An arginine on the last helix of an arylesterase from Eubacteriales marked the site targeted here, offering a positive charge and a long aliphatic stem beside a largely hydrophobic patch. Nothing was measured experimentally: all structures and binding effects were computed.

Target sequence: MRTVCLGDSFTQGYGVKRDENWVHLLNAPCSTFINKGISGDTTGGMLARFCHDAVNENPNYLFLAGGVNDLIAGVSETVPQANYFAMVHQAYHHSLIPVICTTPPFDPEAARAGWSEFTDFDLVKSRYKALRSWLLKLAAAYGLFYVDFYGEFEKTLSQNPDKDFYIDGIHLTPEGHEIIASIVLDALRGF

Starting minibinder, 64 residues: SIDTAYLRWVHENKKYMTEEELDLLLFGYLSTDEDGDEFDPYDTGYLPEEIQEVIKRVIERGAR

Structure prediction before any mutation:
Amino acid sequence: MRTVCLGDSFTQGYGVKRDENWVHLLNAPCSTFINKGISGDTTGGMLARFCHDAVNENPNYLFLAGGVNDLIAGVSETVPQANYFAMVHQAYHHSLIPVICTTPPFDPEAARAGWSEFTDFDLVKSRYKALRSWLLKLAAAYGLFYVDFYGEFEKTLSQNPDKDFYIDGIHLTPEGHEIIASIVLDALRGF
Amino acid sequence: SIDTAYLRWVHENKKYMTEEELDLLLFGYLSTDEDGDEFDPYDTGYLPEEIQEVIKRVIERGAR
Repeated sequence: MRTVCLGDSFTQGYGVKRDENWVHLLNAPCSTFINKGISGDTTGGMLARFCHDAVNENPNYLFLAGGVNDLIAGVSETVPQANYFAMVHQAYHHSLIPVICTTPPFDPEAARAGWSEFTDFDLVKSRYKALRSWLLKLAAAYGLFYVDFYGEFEKTLSQNPDKDFYIDGIHLTPEGHEIIASIVLDALRGF
Repeated sequence: SIDTAYLRWVHENKKYMTEEELDLLLFGYLSTDEDGDEFDPYDTGYLPEEIQEVIKRVIERGAR
């Protein structure tokens, strides 16, 4: 199989080596995973490069994981909603299998300390939860495959309360990336 | 492409597969499109024998 992962810093693997990134970890002799993450990218940016970075790679699966940077920039949830819907439609037009992905939870206090004191990360998290809910409803309504990294990683955190999977409250450690790769393998079996 | 139709068939029929069979069909085989023909579960002679045998068993269990 051939999978393109279109997304932001979560997909790109900010803060880890290439061989520690969850997209890279998924590569196997019979399964290719292509990293098309760009740190800081929005759903509008993902849509703008959709043909060049996703369609032109001729994948079977297209993972779509974005929207947190849209909300950090202060745009309405209707913007990432519209862009996700457009990308799903583009995937169908090109006979690709779109996979709706949420992103893992982040800690607003740690994110403020590590990134920006001027960003209301509590508001961003609240609005991201609304976007996540909408994405899962979209997937259910259209019969789309999905990977709820947010929900699955919350289970990991609750099962491992003494471990720290974050480098800065947003971005994952190498062990965090290993967990993400495992979640993807389980999701593929469940599609 | 053939790979996409193959993968869709695997997902649609996973209830007729063991966990080991599903893993083999998803991760243990790389299908290539040489002629542009869509995957047909009843015309698998171009696939590795192990893959053909799994598809046959899955069909016998009720897959289409």

In the starting model, the binder's second helix met that arginine, target Arg189, while its first helix lay along target Asn60, Tyr61 and Ile97. Each candidate was made by mutating the incumbent, the best binder so far, and was compared with it.

## Candidate 1: Tyr29 to Asp

Mutating Tyr29 to Asp raised predicted affinity, and the candidate became the incumbent. The loop tyrosine had only grazed target Met1 and Cys30, whereas aspartate rested against Cys30, perhaps fitting better because it is smaller. Binder Thr4 gained a hydrogen bond to the target Ser95 backbone, and binder Leu7 reached target Ile97. Binder His11 and Leu30 lost their packing against target Tyr61 and Cys30, respectively.

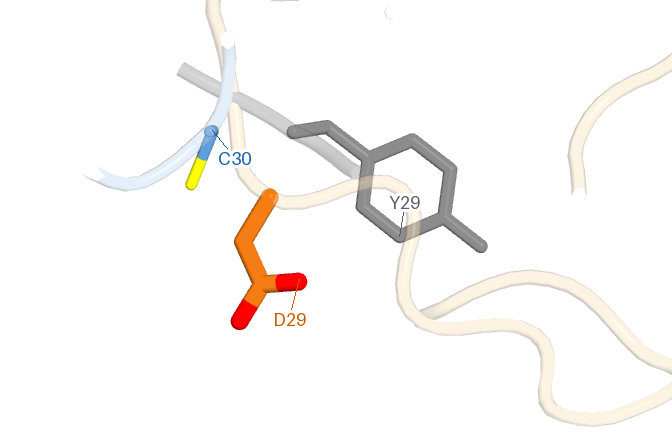
Tyr29 to Asp beside target Cys30, with the old side chain gray, the new one orange and the target blue. The close-ups each come from a single predicted structure, whose polar contacts are dashed; the text goes by what most predictions agree on, which may be fewer bonds.

## Candidate 2: Glu12 to Ala

Glu12 to Ala came out ahead in the prediction and was carried forward. Neither side chain at this first-helix position touched the target steadily, so direct contacts did not explain the gain. Elsewhere, binder Thr4 switched its hydrogen bond from target Ser95 to Asn60, and binder Leu7 left target Ile97.

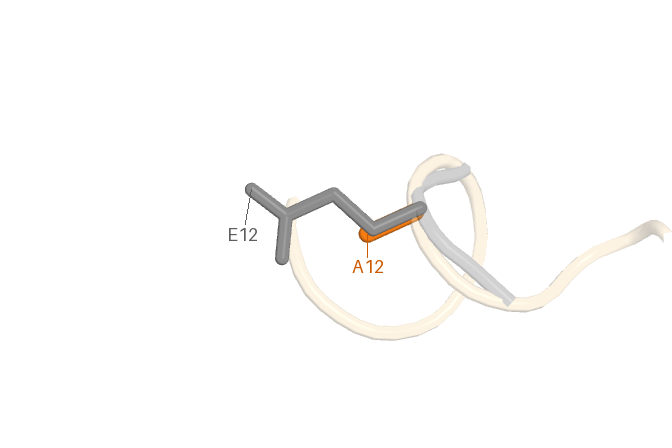
Glu12 to Ala, with no target residue near enough to draw.

## Candidate 3: Lys14 to Ile

With Lys14 to Ile, predicted affinity fell sharply. This loop lysine had hydrogen-bonded to the backbone of target Gly190 and leaned on target Phe191; the mutant could not be placed reliably on the target. Isoleucine's side chain cannot donate a hydrogen bond, so a polar anchor was probably lost.

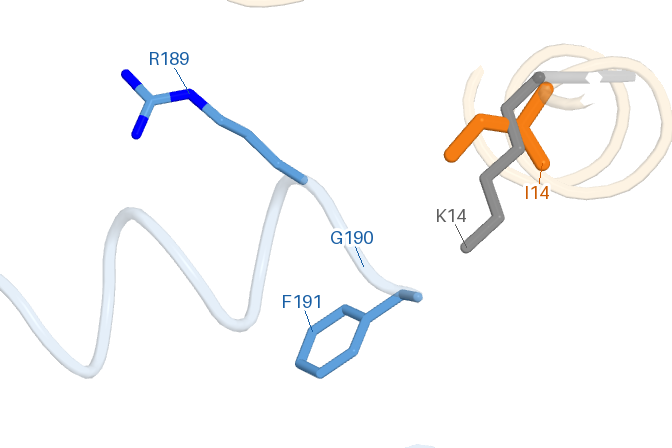
Lys14 to Ile, overlaid on the incumbent's pose, near target Arg189, Gly190 and Phe191.

## Candidate 4: Thr4 to His, Lys14 to Trp

Combining Thr4 to His with Lys14 to Trp left the candidate far behind in the prediction, without a dependable binding mode. In the first helix, Thr4 had hydrogen-bonded to target Asn60 and touched target Ile97. Histidine may have crowded that spot, but losing the lysine could have been enough.

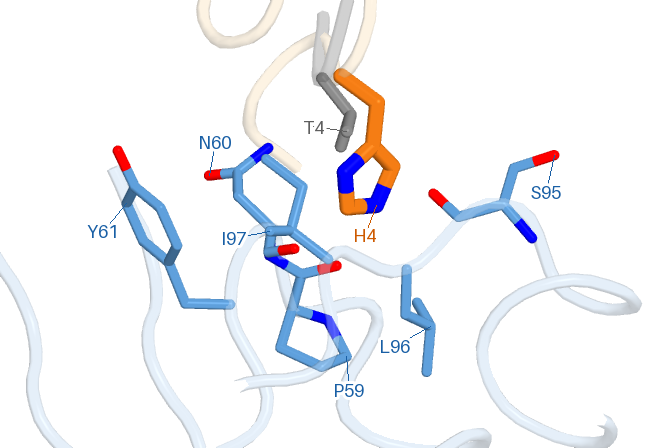
Thr4 to His, overlaid on the incumbent's pose, near target Asn60, Ser95 and Ile97.

## Candidate 5: Lys14 to Phe, Leu22 to Asp

Lys14 to Phe with Leu22 to Asp greatly lowered predicted affinity, and the complex became uncertain. Leu22, in the second helix, had lain against target Arg189. Aspartate could in principle pair with arginine but offers less nonpolar surface; its effect could not be separated from that of replacing the lysine.

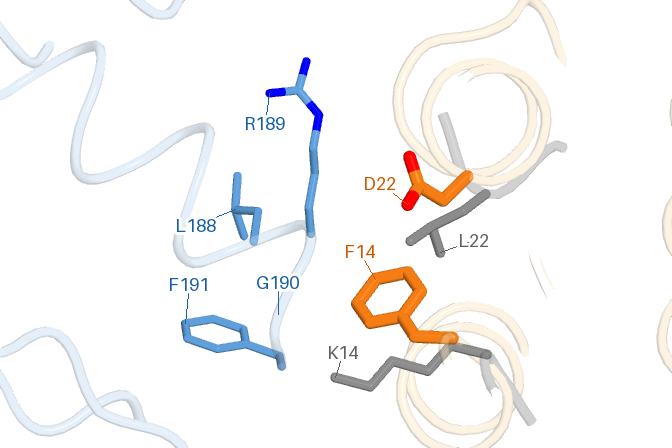
Lys14 to Phe and Leu22 to Asp, with target Leu188 through Phe191.

## Candidate 6: Asp3 to Glu, Leu7 to Phe

The first-helix pair Asp3 to Glu and Leu7 to Phe came out far ahead in the prediction, and both entered the incumbent. Either acid merely brushed target Asn60. Phenylalanine kept leucine's partners, target Met1, Asn60 and Tyr61, and its broad ring plausibly covered them better, although neither mutation was tested alone.

Binder Thr4 and His11 gained packing against target Asn60 and Tyr61, respectively, and binder Arg8 formed a hydrogen bond to the target Leu96 backbone. The backbone of binder Ile2 lost its hydrogen bond to target Asn60.

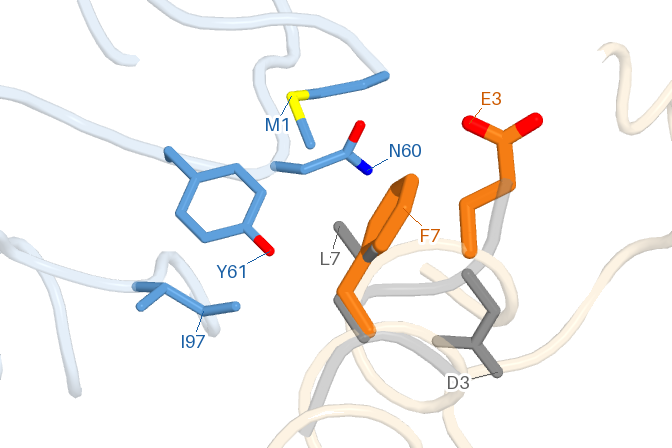
Leu7 to Phe and Asp3 to Glu, with target Met1, Asn60, Tyr61 and Ile97.

## Candidate 7: Lys14 to Leu, Gly28 to Leu

When Lys14 to Leu accompanied Gly28 to Leu, predicted affinity fell steeply and no trustworthy placement emerged. Leucine could not reproduce the lysine's hydrogen bonds, by then made to the backbones of both target Gly190 and Phe191. Gly28 had scarcely reached target Cys30, though replacing it may also have restricted the binder's loop.

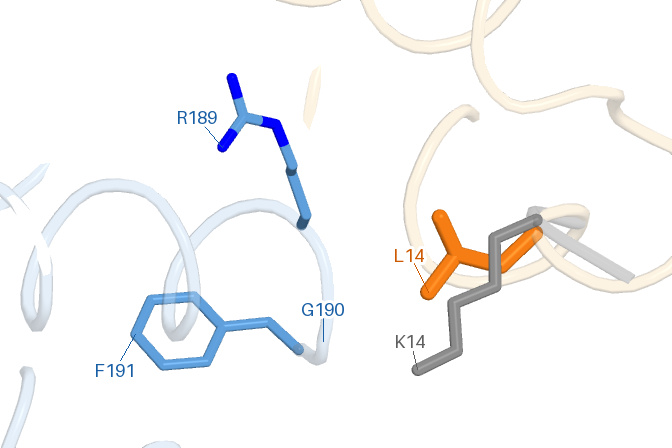
Lys14 to Leu, overlaid on the incumbent's pose, near target Arg189, Gly190 and Phe191.

## Candidate 8: Phe7 to Leu, Asp29 to Tyr

Two reversions, Phe7 to Leu and Asp29 to Tyr, together came out far behind in the prediction. Leucine retained target Asn60 and Tyr61 but lost Met1, while tyrosine only skimmed target Met1 and Cys30. Binder Leu30 regained target Cys30, and binder Thr4 stopped packing against target Asn60. Looser contact at either mutated position could have been responsible.

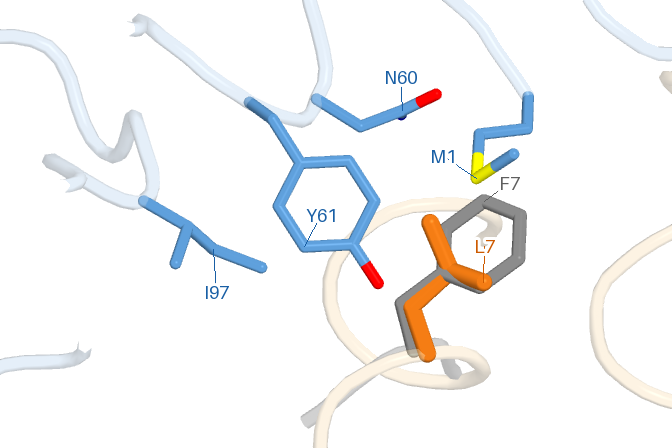
Phe7 to Leu, with target Met1, Asn60, Tyr61 and Ile97.

## Candidate 9: Leu22 to Met

Leu22 to Met left predicted affinity essentially unchanged and was not adopted. Methionine made only glancing contact with target Arg189, where leucine had sat closely, suggesting that tight packing from this position was dispensable.

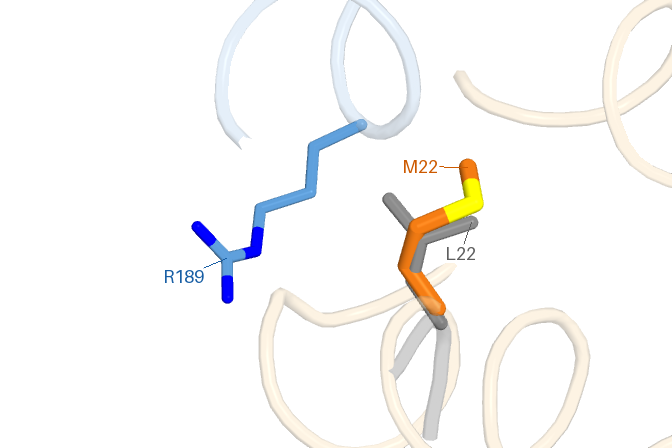
Leu22 to Met beside target Arg189.

## Candidate 10: Leu26 to Asp

Leu26 to Asp caused a large fall in predicted affinity. In the incumbent, this second-helix leucine rested on target Arg189; the mutant had no reliable bound arrangement. Despite aspartate's complementary charge, the position seemed to need a nonpolar surface, probably against the arginine's stem.

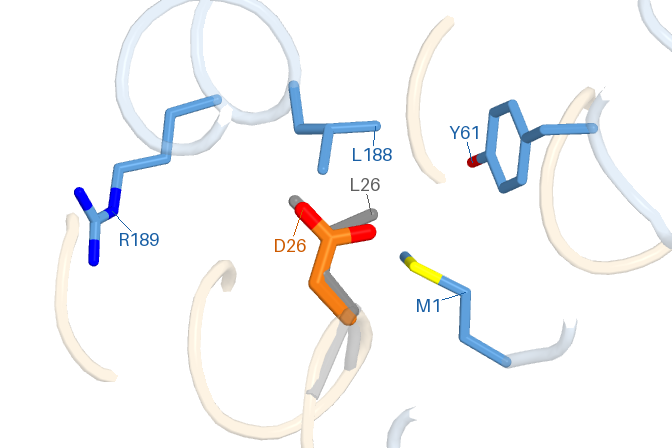
Leu26 to Asp, overlaid on the incumbent's pose, near target Met1, Tyr61, Leu188 and Arg189.

## Candidate 11: Phe27 to Asn

The Phe27 to Asn candidate finished far behind in the prediction. From the second helix, the ring had covered target Met1, Leu185, Leu188 and Arg189, whereas asparagine barely reached target Met1, Cys30 and Ser31. Packing also disappeared between binder Leu26 and target Arg189, and between binder Thr4 and target Asn60. A small amide apparently could not fill this hydrophobic patch.

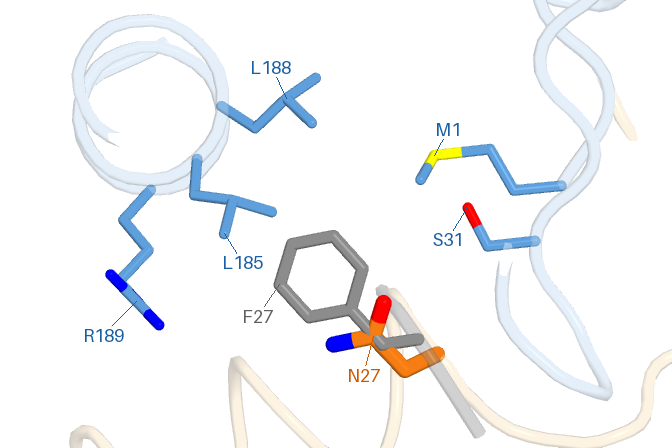
Phe27 to Asn, with target Met1, Ser31, Leu185, Leu188 and Arg189.

## Candidate 12: Asp23 to His, Leu26 to Trp

With Asp23 to His and Leu26 to Trp, predicted affinity fell heavily, and the binder's position was unresolved. Asp23, in the second helix, had formed a salt bridge with target Arg189, the residue that Leu26 also touched. The missing negative charge, the bulky indole or both may have been at fault.

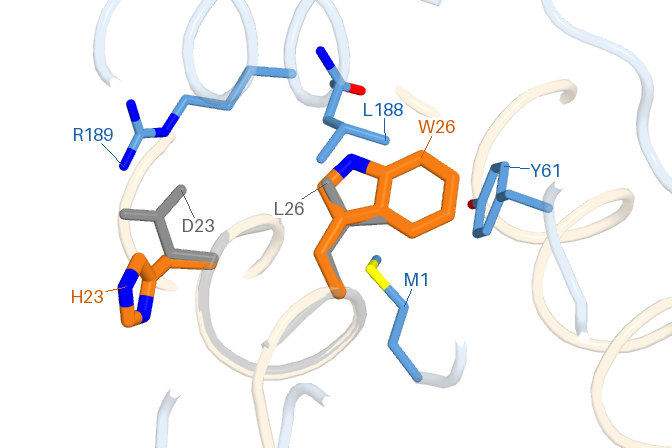
Leu26 to Trp and Asp23 to His, overlaid on the incumbent's pose, near target Leu188 and Arg189.

## Candidate 13: Glu3 to Gln

Glu3 to Gln came out about level in the prediction, so the incumbent stayed. Glutamine hydrogen-bonded to and lay against target Asn60, which glutamate had hardly touched. The added contacts brought no evident benefit, perhaps because they only replaced interactions with water.

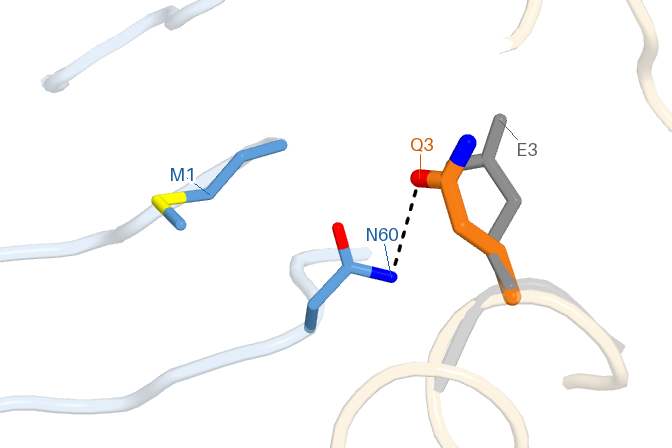
Glu3 to Gln, with target Met1 and Asn60.

## Candidate 14: Phe7 to Pro

Changing Phe7 to Pro lowered predicted affinity sharply. Proline kept target Met1 and Tyr61 but exchanged Asn60 for Ile97. Binder Thr4 abandoned target Asn60 for Ser95 and Leu96, and binder Arg8 lost its hydrogen bond to target Leu96, although the binder's Glu3 backbone gained one to target Asn60. Proline, lacking a backbone amide hydrogen, probably distorted the first helix.

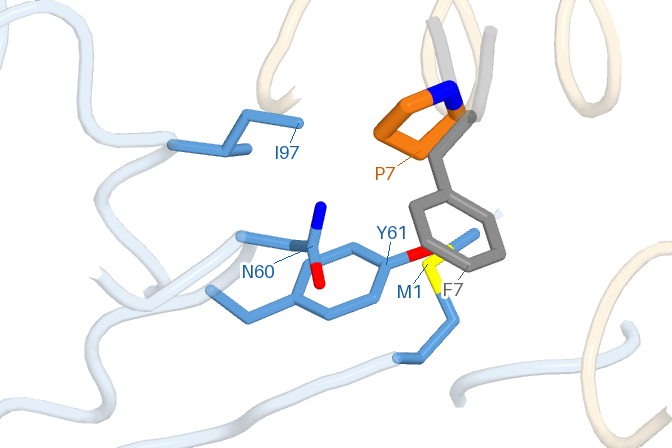
Phe7 to Pro, with target Met1, Asn60, Tyr61 and Ile97.

## Candidate 15: Glu3 to Ala, Leu26 to Val

Glu3 to Ala plus Leu26 to Val came out far behind in the prediction and yielded no convincing complex. Glu3 had only brushed target Asn60, while Leu26 had pressed against target Arg189, making valine the likelier cause, though this pair could not establish that.

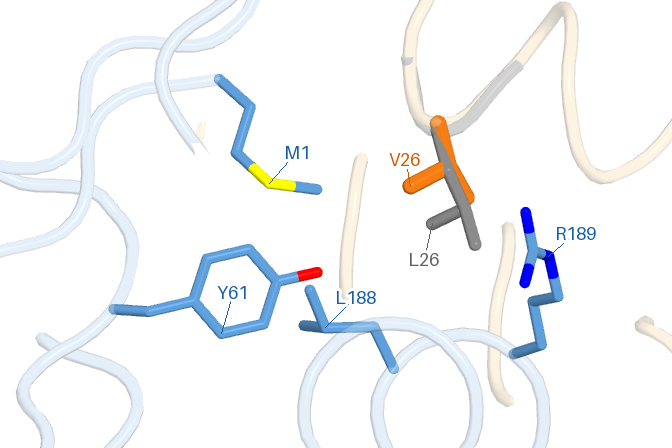
Leu26 to Val from the double mutant, overlaid on the incumbent's pose, near target Leu188 and Arg189.

## Candidate 16: Leu26 to Val

Leu26 to Val alone made predicted affinity fall steeply, so the preceding loss did not require the mutation at position 3. Again the binder could not be placed with confidence. Valine is nonpolar but shorter than leucine and less suited to helices, and it may have failed to reach target Arg189.

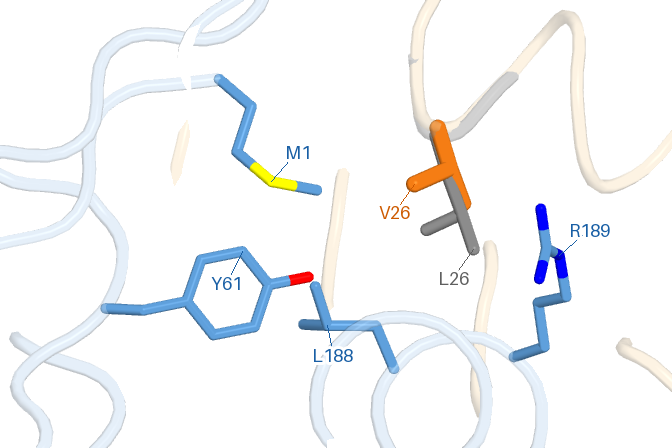
Leu26 to Val, overlaid on the incumbent's pose, near target Met1, Tyr61, Leu188 and Arg189.

## Overall design and target preferences

Candidate 6 was the best design, far ahead of the start in predicted affinity and with a confidently modelled interface. It carried Asp3 to Glu, Leu7 to Phe, Glu12 to Ala and Tyr29 to Asp.

Final sequence: SIETAYFRWVHANKKYMTEEELDLLLFGDLSTDEDGDEFDPYDTGYLPEEIQEVIKRVIERGAR

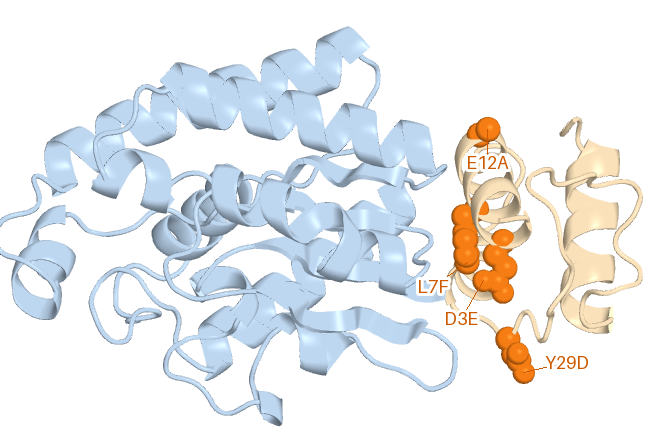
The final complex, with the target pale blue, the binder pale orange and side chains that differ from the start as orange spheres.

The predictions favored surrounding target Arg189 with binder Leu26 and Phe27, the latter also covering the adjacent hydrophobic patch. Binder Asp23 supplied a salt bridge, never tested separately, and position 22 accepted leucine or methionine. In the binder's loops, they favored Lys14 donating hydrogen bonds to the target's terminal backbone, and Asp29 over tyrosine beside target Cys30.

The preferred first helix set Phe7 against target Met1, Asn60 and Tyr61, while binder Thr4, Arg8 and His11 hydrogen-bonded to target Asn60, Leu96 and Tyr61, respectively. Alanine was preferred to glutamate at binder position 12, and position 3 tolerated glutamate or glutamine. The binder changes to avoid, according to the predictions, were hydrophobic replacements for Lys14, proline at 7, aspartate or valine at 26, and a small polar side chain at 27.